Designing a nanobody against a Flavobacterium DNA alkylation repair protein

Target sequence, possibly one domain of the protein: MNFISSLEKTFKYNSNVENAVAMSKYMRNLFPFFGIKTNDRRQILKKLWKANQQEVSLNVREIALELFQKQQREFHYCAVEILIQELNRKYIKEDIQLIEKLIITNSWWDNVDFWPNIYWETIYCNSLEKRIP

Starting nanobody sequence: QVQLQESGGGLVQPGGSLRLSCAASGSIKYVYRLGWYRQAPGKQREQVATIDVLGTTDYADSVKGRFTISRDNAKNTVYLQMNSLKPEDTAVYYCNALWFGRGNRRYDSWGQGTQVTVSS

The predicted pose of the binder on its target:
Amino acid sequence: MNFISSLEKTFKYNSNVENAVAMSKYMRNLFPFFGIKTNDRRQILKKLWKANQQEVSLNVREIALELFQKQQREFHYCAVEILIQELNRKYIKEDIQLIEKLIITNSWWDNVDFWPNIYWETIYCNSLEKRIP
Amino acid sequence: QVQLQESGGGLVQPGGSLRLSCAASGSIKYVYRLGWYRQAPGKQREQVATIDVLGTTDYADSVKGRFTISRDNAKNTVYLQMNSLKPEDTAVYYCNALWFGRGNRRYDSWGQGTQVTVSS
Repeated sequence: MNFISSLEKTFKYNSNVENAVAMSKYMRNLFPFFGIKTNDRRQILKKLWKANQQEVSLNVREIALELFQKQQREFHYCAVEILIQELNRKYIKEDIQLIEKLIITNSWWDNVDFWPNIYWETIYCNSLEKRIP
Repeated sequence: QVQLQESGGGLVQPGGSLRLSCAASGSIKYVYRLGWYRQAPGKQREQVATIDVLGTTDYADSVKGRFTISRDNAKNTVYLQMNSLKPEDTAVYYCNALWFGRGNRRYDSWGQGTQVTVSS
């Protein structure tokens, strides 16, 4: 897809080895990183998302799943952000199960710094209680 | 759209083993959840095992330790290895896929089923 290839190309271009080592060490070496700090990662994501908005909106789950299956952690953060924003008020039960695993069960607790527990609980509750049949 | 076809069912003695296969007509790499379900005569269809896109598995209590679900994305196939089979495992086994098509449309795909009979 155009969006994913553009994101990967831009992340590779903006890689920083010293940051990548530090970020990986902070995460107990569980994940490799490109070394792109949060503000820069979000600006890159926002720009490419806007430039490819229809592609992302039409293929949100496929894009997020492909990003999640990549090695570098910056892709995983992008997958979570895309799922949360594009699926707002459109979640099904299986989306919540996937997001729960991404955030809670496998060392995704560092995402809590970017996603307050109240925000996550609101998404979870809205999708379970207000699910559109 | 993903179409599913089960194979590998049959008659087996108690304590025996079978391996079920489910061939998909398209890529399963991004299928949200793959699973095996079974239905015995006069009973409701029940979940046996699922494997999600992250590789996380879930098993019914009655089959834990005896059954193993796995997937081969290169062959677009999901498997159920069934060991230590019991007469109560007798059922039609169905492959299931939850996936999303263009426009975020949800699809639940089911195979036609394969009979497993565990009998002396």

The site is mostly helical and spans two stretches of the target, Ser57 to Gln69 and Ile92 to Leu102. It mixes hydrophobic residues such as Leu65, Phe68, Ile92 and Leu98 with charged ones such as Arg61, Glu66, Glu94 and Asp95. Numbering is sequential along each chain, with no antibody scheme. All structures and effects here come from computation, not experiment. Each round mutates the incumbent, the best binder so far, and is judged against it.

We begin in CDR2 with isoleucine in place of Val53, which rests on the target's Leu65. Predicted affinity decreases, and the variant has no reliable pose. There may be no room for an extra carbon here.

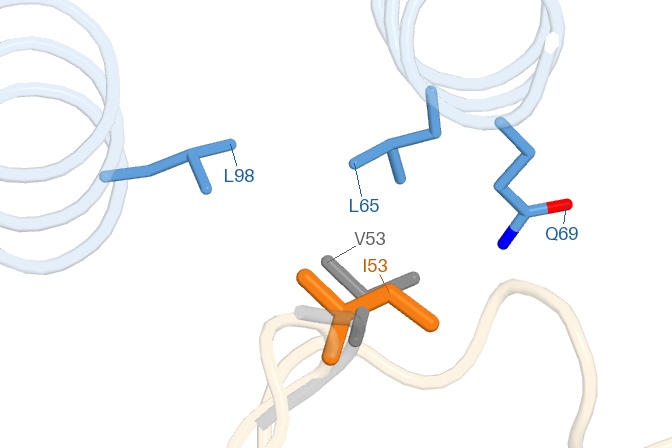
Isoleucine for Val53 near target Leu65, Gln69 and Leu98, with the old side chain gray, the new one orange and the target blue. The close-ups each come from a single predicted structure, whose polar contacts are dashed; a bond that most other predictions lack is treated as absent in the text.

In CDR3, methionine goes in place of Asn104, which hydrogen-bonds to the backbone of target Ser57. The mutation is expected to hurt, and the placement becomes uncertain. Methionine cannot donate that bond, a plausible cause.

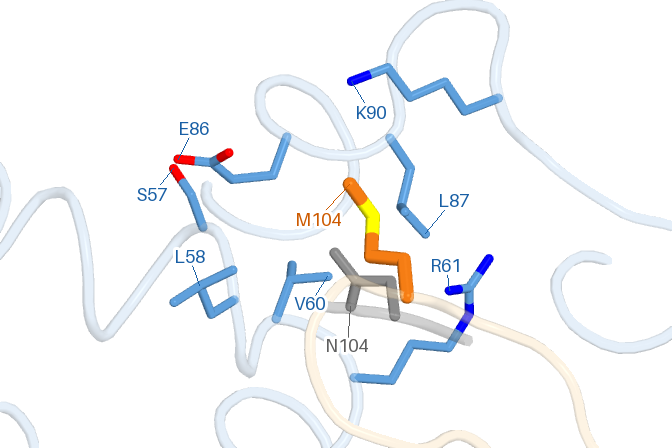
Methionine for Asn104 near target Ser57, Val60 and Arg61.

Next is methionine in place of the binder's Leu98, which lies against target Glu94. Predicted affinity is essentially unchanged, so leucine stays. Methionine reaches target Ile92 as well as Glu94, while binder Thr56 loses target Lys101; the gain and loss may cancel.

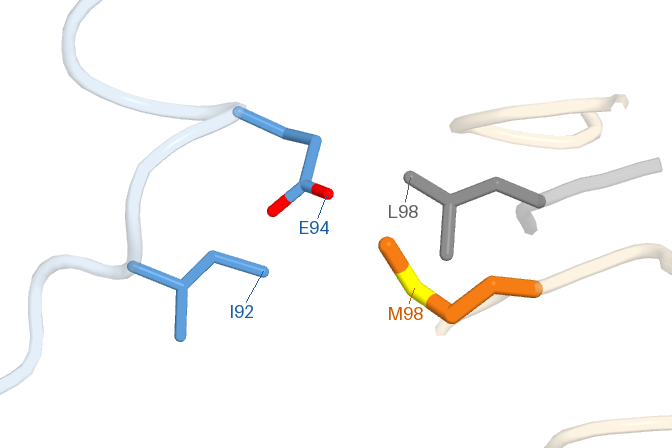
Methionine for binder Leu98 beside target Ile92 and Glu94.

Now consider tryptophan in place of Phe100, whose ring contacts the target's Arg61 and Ile92. This scores below the incumbent, with no dependable pose. The double ring is perhaps too large for the space.

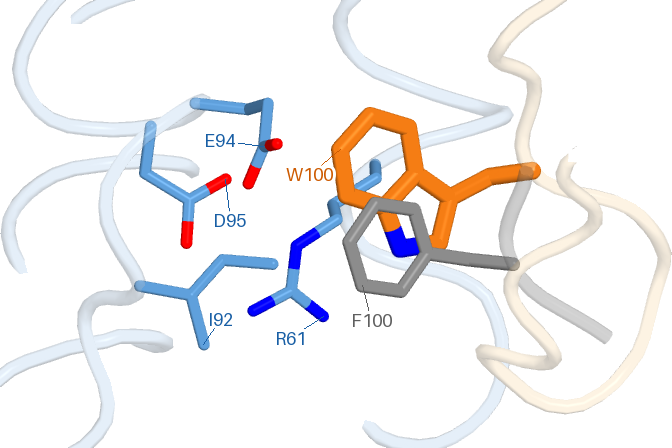
Tryptophan for Phe100 near target Arg61 and Ile92.

The next round pairs leucine in place of Asp52, which grazes target Lys101, with histidine in place of Arg102, which grazes target Leu58. Predicted affinity increases, and both mutations are kept. Leu52 packs against the target's Glu94, Gln97 and Leu98, while His102 meets Leu58 and hydrogen-bonds to Asn59. Binder Thr56 loses its Lys101 contact. Two marginal contacts become substantial ones, but this round cannot divide the credit.

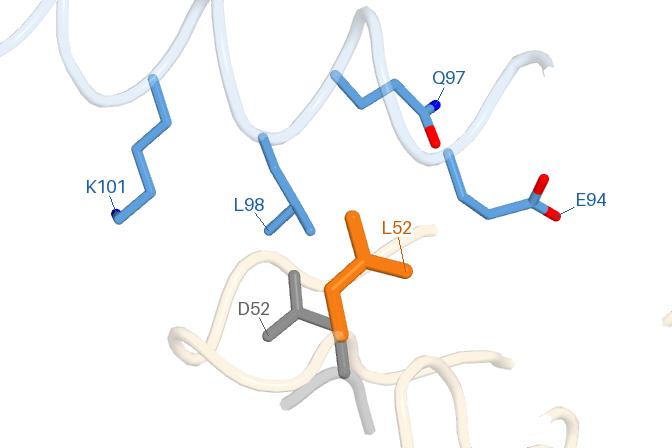
Leucine for Asp52 among target Glu94, Gln97, Leu98 and Lys101.

Another pair is phenylalanine in place of Tyr32 and valine in place of binder Leu98. Tyr32, in CDR1, touches the target's Arg61, Leu65, Glu94, Asp95 and Leu98 and hydrogen-bonds to Asp95; the leucine touches Glu94. The pair is computed to be strongly unfavorable and yields no trustworthy pose. Losing the tyrosine hydroxyl could be responsible, but so could valine's shorter reach.

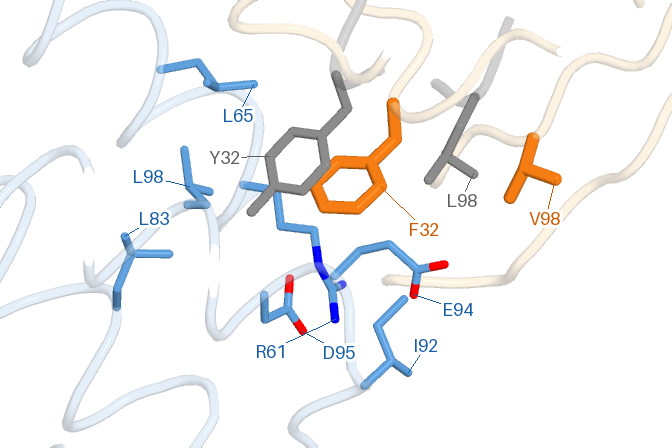
Phenylalanine for Tyr32 and valine for binder Leu98 near target Arg61, Glu94 and Asp95.

Then come isoleucine in place of Tyr30, which lies along target Leu65, Glu66 and Gln69, and leucine in place of Phe100, the partner of Arg61 and Ile92. Predicted affinity decreases sharply, and the pose is unresolved. Either flat ring may supply packing that a branched chain cannot.

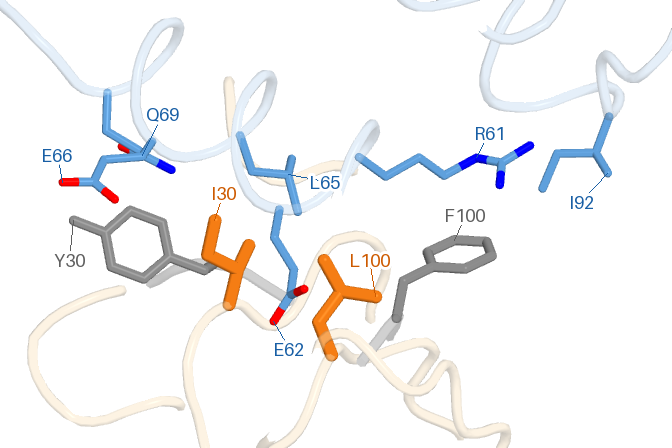
Isoleucine for Tyr30 and leucine for Phe100, overlaid on the earlier pose near target Arg61, Leu65, Glu66 and Ile92.

We turn to threonine in place of Trp99, a CDR3 residue with no consistent target contact. The mutation is expected to enhance affinity and joins the incumbent. Threonine makes no steady contact either, and binder Tyr30 loses target Glu66, so the contacts do not explain the gain. An effect on loop shape is one possibility.

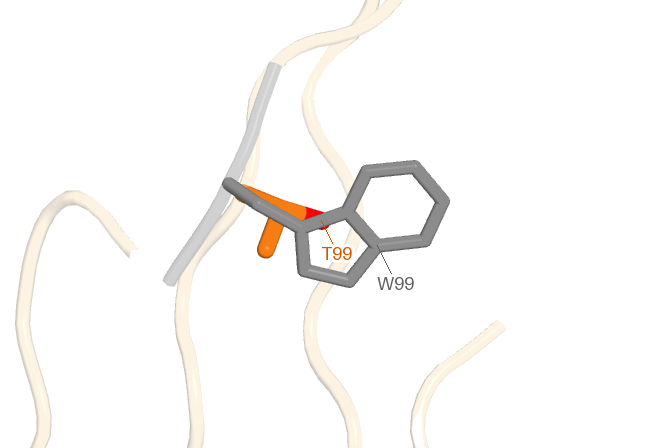
Threonine for Trp99, with no target residue close enough to draw.

Back in CDR1, lysine goes in place of Arg33, which packs against target Glu94 and forms a salt bridge with it. This is expected to help, and it is carried forward. Lysine preserves both interactions. Binder Tyr30 gains contacts with target Leu65 and Glu66, while binder His102 loses its bond to Asn59. The slimmer cation may let CDR1 settle more closely.

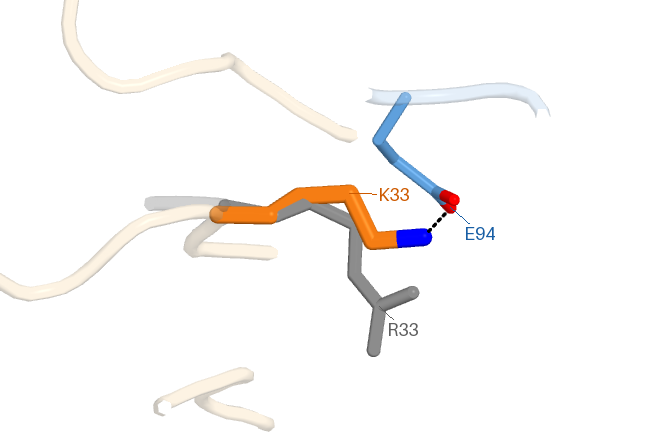
Lysine for Arg33 beside target Glu94.

Leucine in place of Phe100 returns, now with glutamate in place of Arg106. The phenylalanine sits on target Arg61 and Ile92, and the arginine only brushes Ile92. The variant scores far below the incumbent and cannot be placed with confidence. Both pairs containing Leu100 fare badly, which casts suspicion on it, though the charge reversal may also contribute.

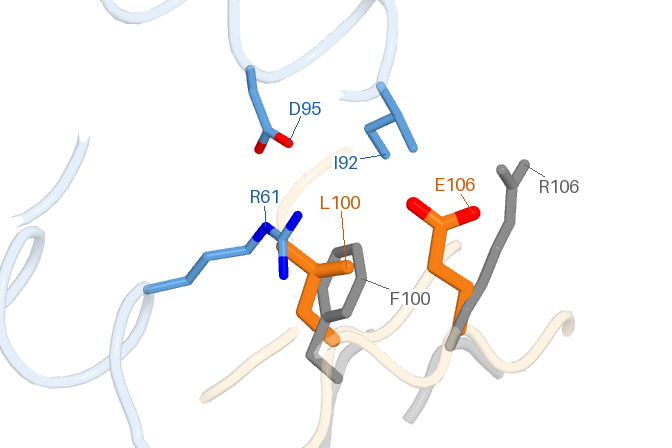
Leucine for Phe100 and glutamate for Arg106, overlaid on the earlier pose near target Arg61, Ile92 and Asp95.

Next comes glutamate in place of Leu52, which now packs against target Glu94 and Gln97. The change is expected to reduce affinity. Glutamate only skims target Leu98, although binder Tyr30 picks up Gln69 and Thr56 regains Lys101. A carboxylate probably avoids the like charge of Glu94, giving up leucine's packing.

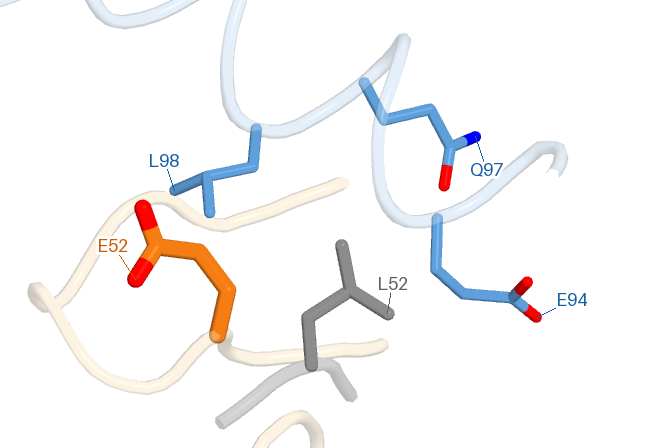
Glutamate for Leu52 near target Glu94, Gln97 and Leu98.

Aspartate in place of Leu52 puts the starting residue back where leucine meets target Glu94 and Gln97. It is computed to be unfavorable. Like glutamate, it hardly reaches target Leu98, and a new contact between binder Asn104 and target Val60 does not compensate. Since His102 remains, this comparison shows that Leu52 makes its own contribution to predicted affinity.

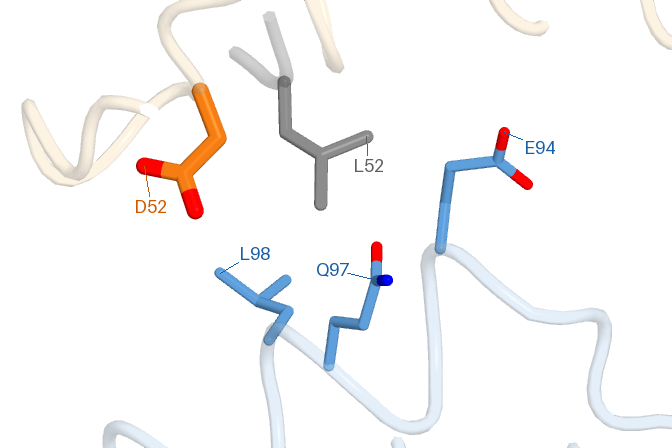
Aspartate for Leu52 near target Glu94, Gln97 and Leu98.

Arginine in place of Leu52 brings the opposite charge to the same target pair, Glu94 and Gln97. Predicted affinity decreases greatly. Yet arginine packs against both, forms a salt bridge with Glu94 and hydrogen-bonds to Gln97, and binder Asn104 again gains Val60. The arginine also comes close to the target's Lys93, so repulsion, along with its bulk, may outweigh the new bonds.

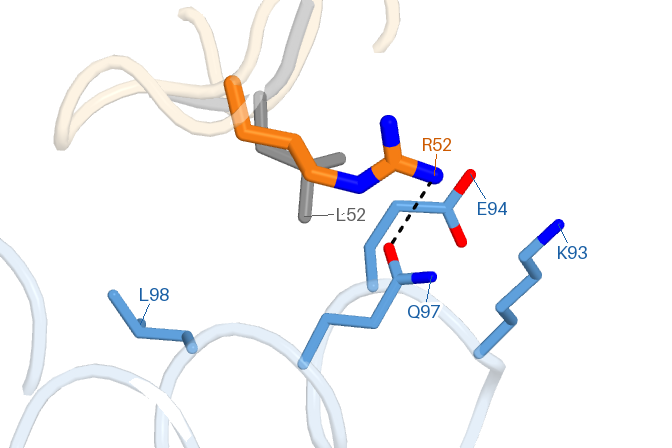
Arginine for Leu52 among target Lys93, Glu94, Gln97 and Leu98.

Now take asparagine in place of Tyr32, which touches target Arg61, Leu65, Glu94 and Leu98 and hydrogen-bonds to Asp95. This is expected to hurt badly, and no credible pose emerges. Asparagine can form hydrogen bonds, but it is probably too short to span this surface.

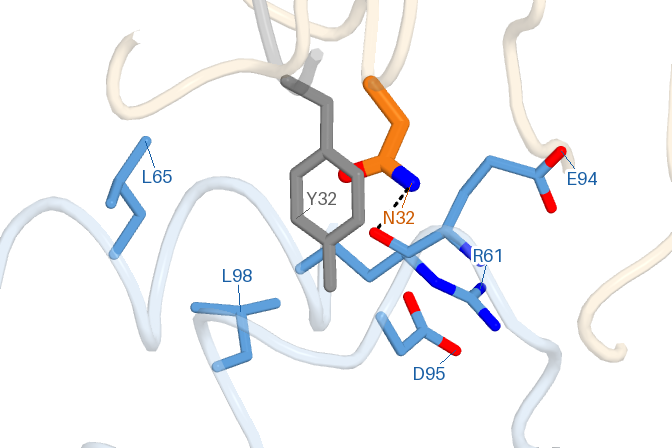
Asparagine for Tyr32 near target Arg61, Leu65, Glu94, Asp95 and Leu98.

Histidine in place of Asn104 alters a residue that now hydrogen-bonds to the backbone of target Ser57 and Val60. It scores far below the incumbent. Histidine keeps the Ser57 bond, only packs against Val60, and adds a bond to target Arg61. These contacts hardly account for so large a drop, but together with the methionine result they suggest that the small amide fits particularly well.

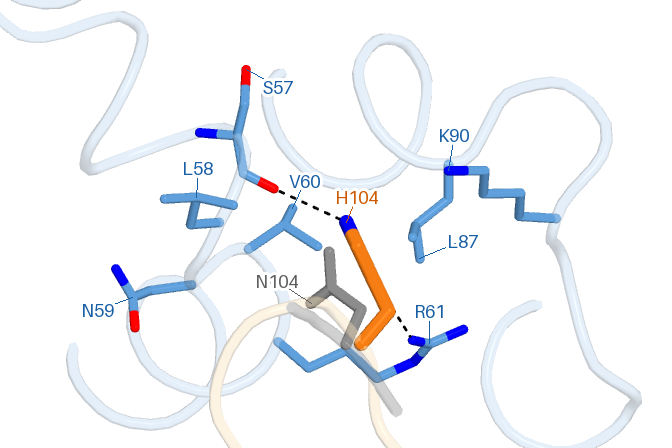
Histidine for Asn104 near target Ser57, Val60 and Arg61.

Aspartate in place of Phe100 is then combined with tryptophan in place of Asn104. The old residues respectively pack against target Arg61 and Ile92 and bond to the backbone of Ser57 and Val60. The combination is computed to be highly unfavorable, with no convincing pose. Lost hydrophobic packing, crowding at position 104, or both could be the cause.

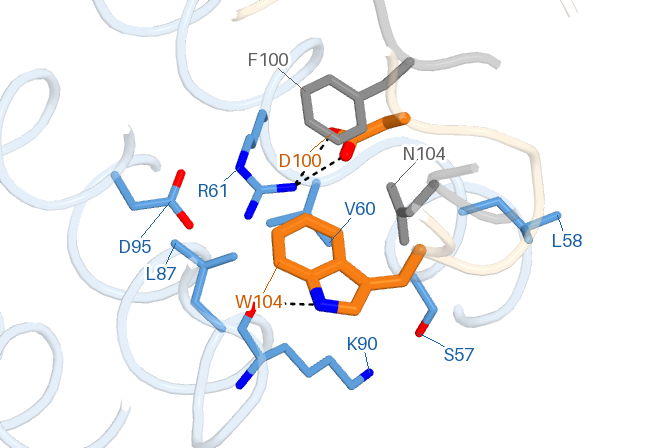
Aspartate for Phe100 and tryptophan for Asn104 near target Ser57, Val60, Arg61 and Asp95.

Phenylalanine in place of Leu52 sets a larger hydrophobic group where leucine touches target Glu94 and Gln97. This is expected to reduce affinity severely. The ring contacts the same two residues, and binder His102 regains its bond to Asn59, so the contacts offer no explanation. The rigid ring may simply fit less well.

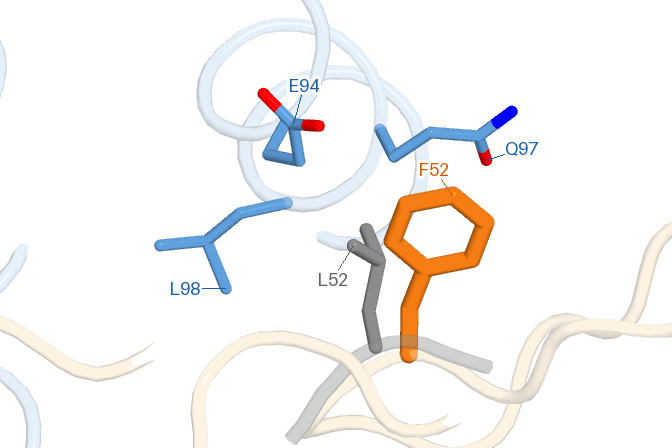
Phenylalanine for Leu52 near target Glu94, Gln97 and Leu98.

Alanine in place of Tyr32 removes the side chain that spans target Arg61, Leu65, Glu94 and Leu98 and bonds to Asp95. Predicted affinity decreases steeply. Alanine scarcely meets Glu94, and the binder shifts. Its Tyr30 trades Glu66 for Arg61, its Leu54 loses Leu102, and its Gly103 loses a backbone bond to Leu58. Binder Thr56 gains a bond to Gln97, but Lys33 moves near the like-charged target Lys93. Tyr32 appears to anchor the whole arrangement.

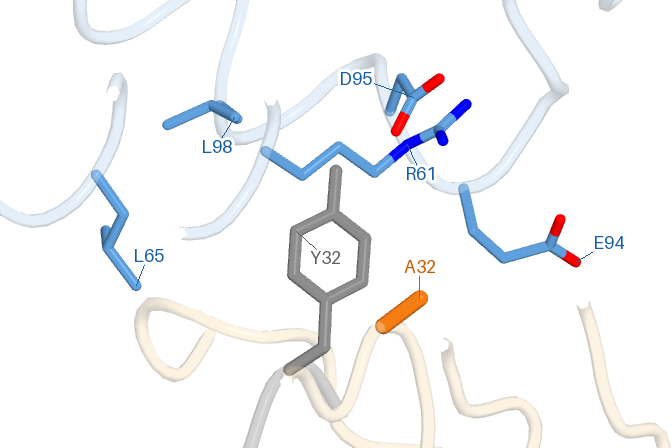
Alanine for Tyr32 near target Arg61, Leu65, Glu94, Asp95 and Leu98.

The best design overall carries Lys33, Leu52, Thr99 and His102. It scores far above the starting nanobody, and its predicted interface is moderately confident.

Final sequence: QVQLQESGGGLVQPGGSLRLSCAASGSIKYVYKLGWYRQAPGKQREQVATILVLGTTDYADSVKGRFTISRDNAKNTVYLQMNSLKPEDTAVYYCNALTFGHGNRRYDSWGQGTQVTVSS

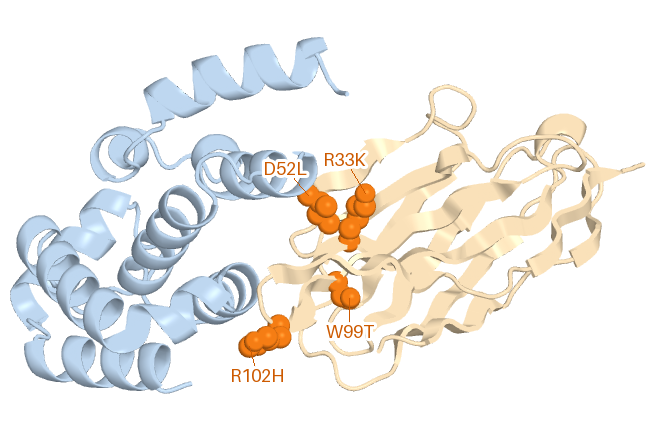
The final complex, with the target pale blue, the binder pale orange and the changed side chains as orange spheres.

What does this target want? In CDR1, the predictions favor tyrosine at position 32, covering the target's Arg61, Leu65, Glu94 and Leu98 while bonding to Asp95, and lysine at 33, paired with Glu94. Alongside them, binder Tyr30 lies on target Glu62, Leu65 and Glu66, and binder Lys29 forms a salt bridge with Glu66.

In CDR2 they favor moderately sized aliphatic side chains: leucine at 52 against target Glu94 and Gln97, and valine at 53 against Leu65. Binder Leu54, never varied, covers target Phe68, Leu98 and Leu102.

In CDR3 they favor phenylalanine at 100 against target Arg61 and Ile92, and asparagine at 104 bonding to the target backbone. Binder His102 and Gly103 engage target Leu58. Position 98 accepts leucine or methionine, and threonine is preferred to tryptophan at 99.

The predictions argue against shrinking Tyr32, placing an acid, arginine or phenylalanine at 52, and enlarging the side chains at 53, 100 or 104. An extra hydrogen bond or salt bridge is not enough to expect tighter binding; the side chain must also suit the space and the charges around it.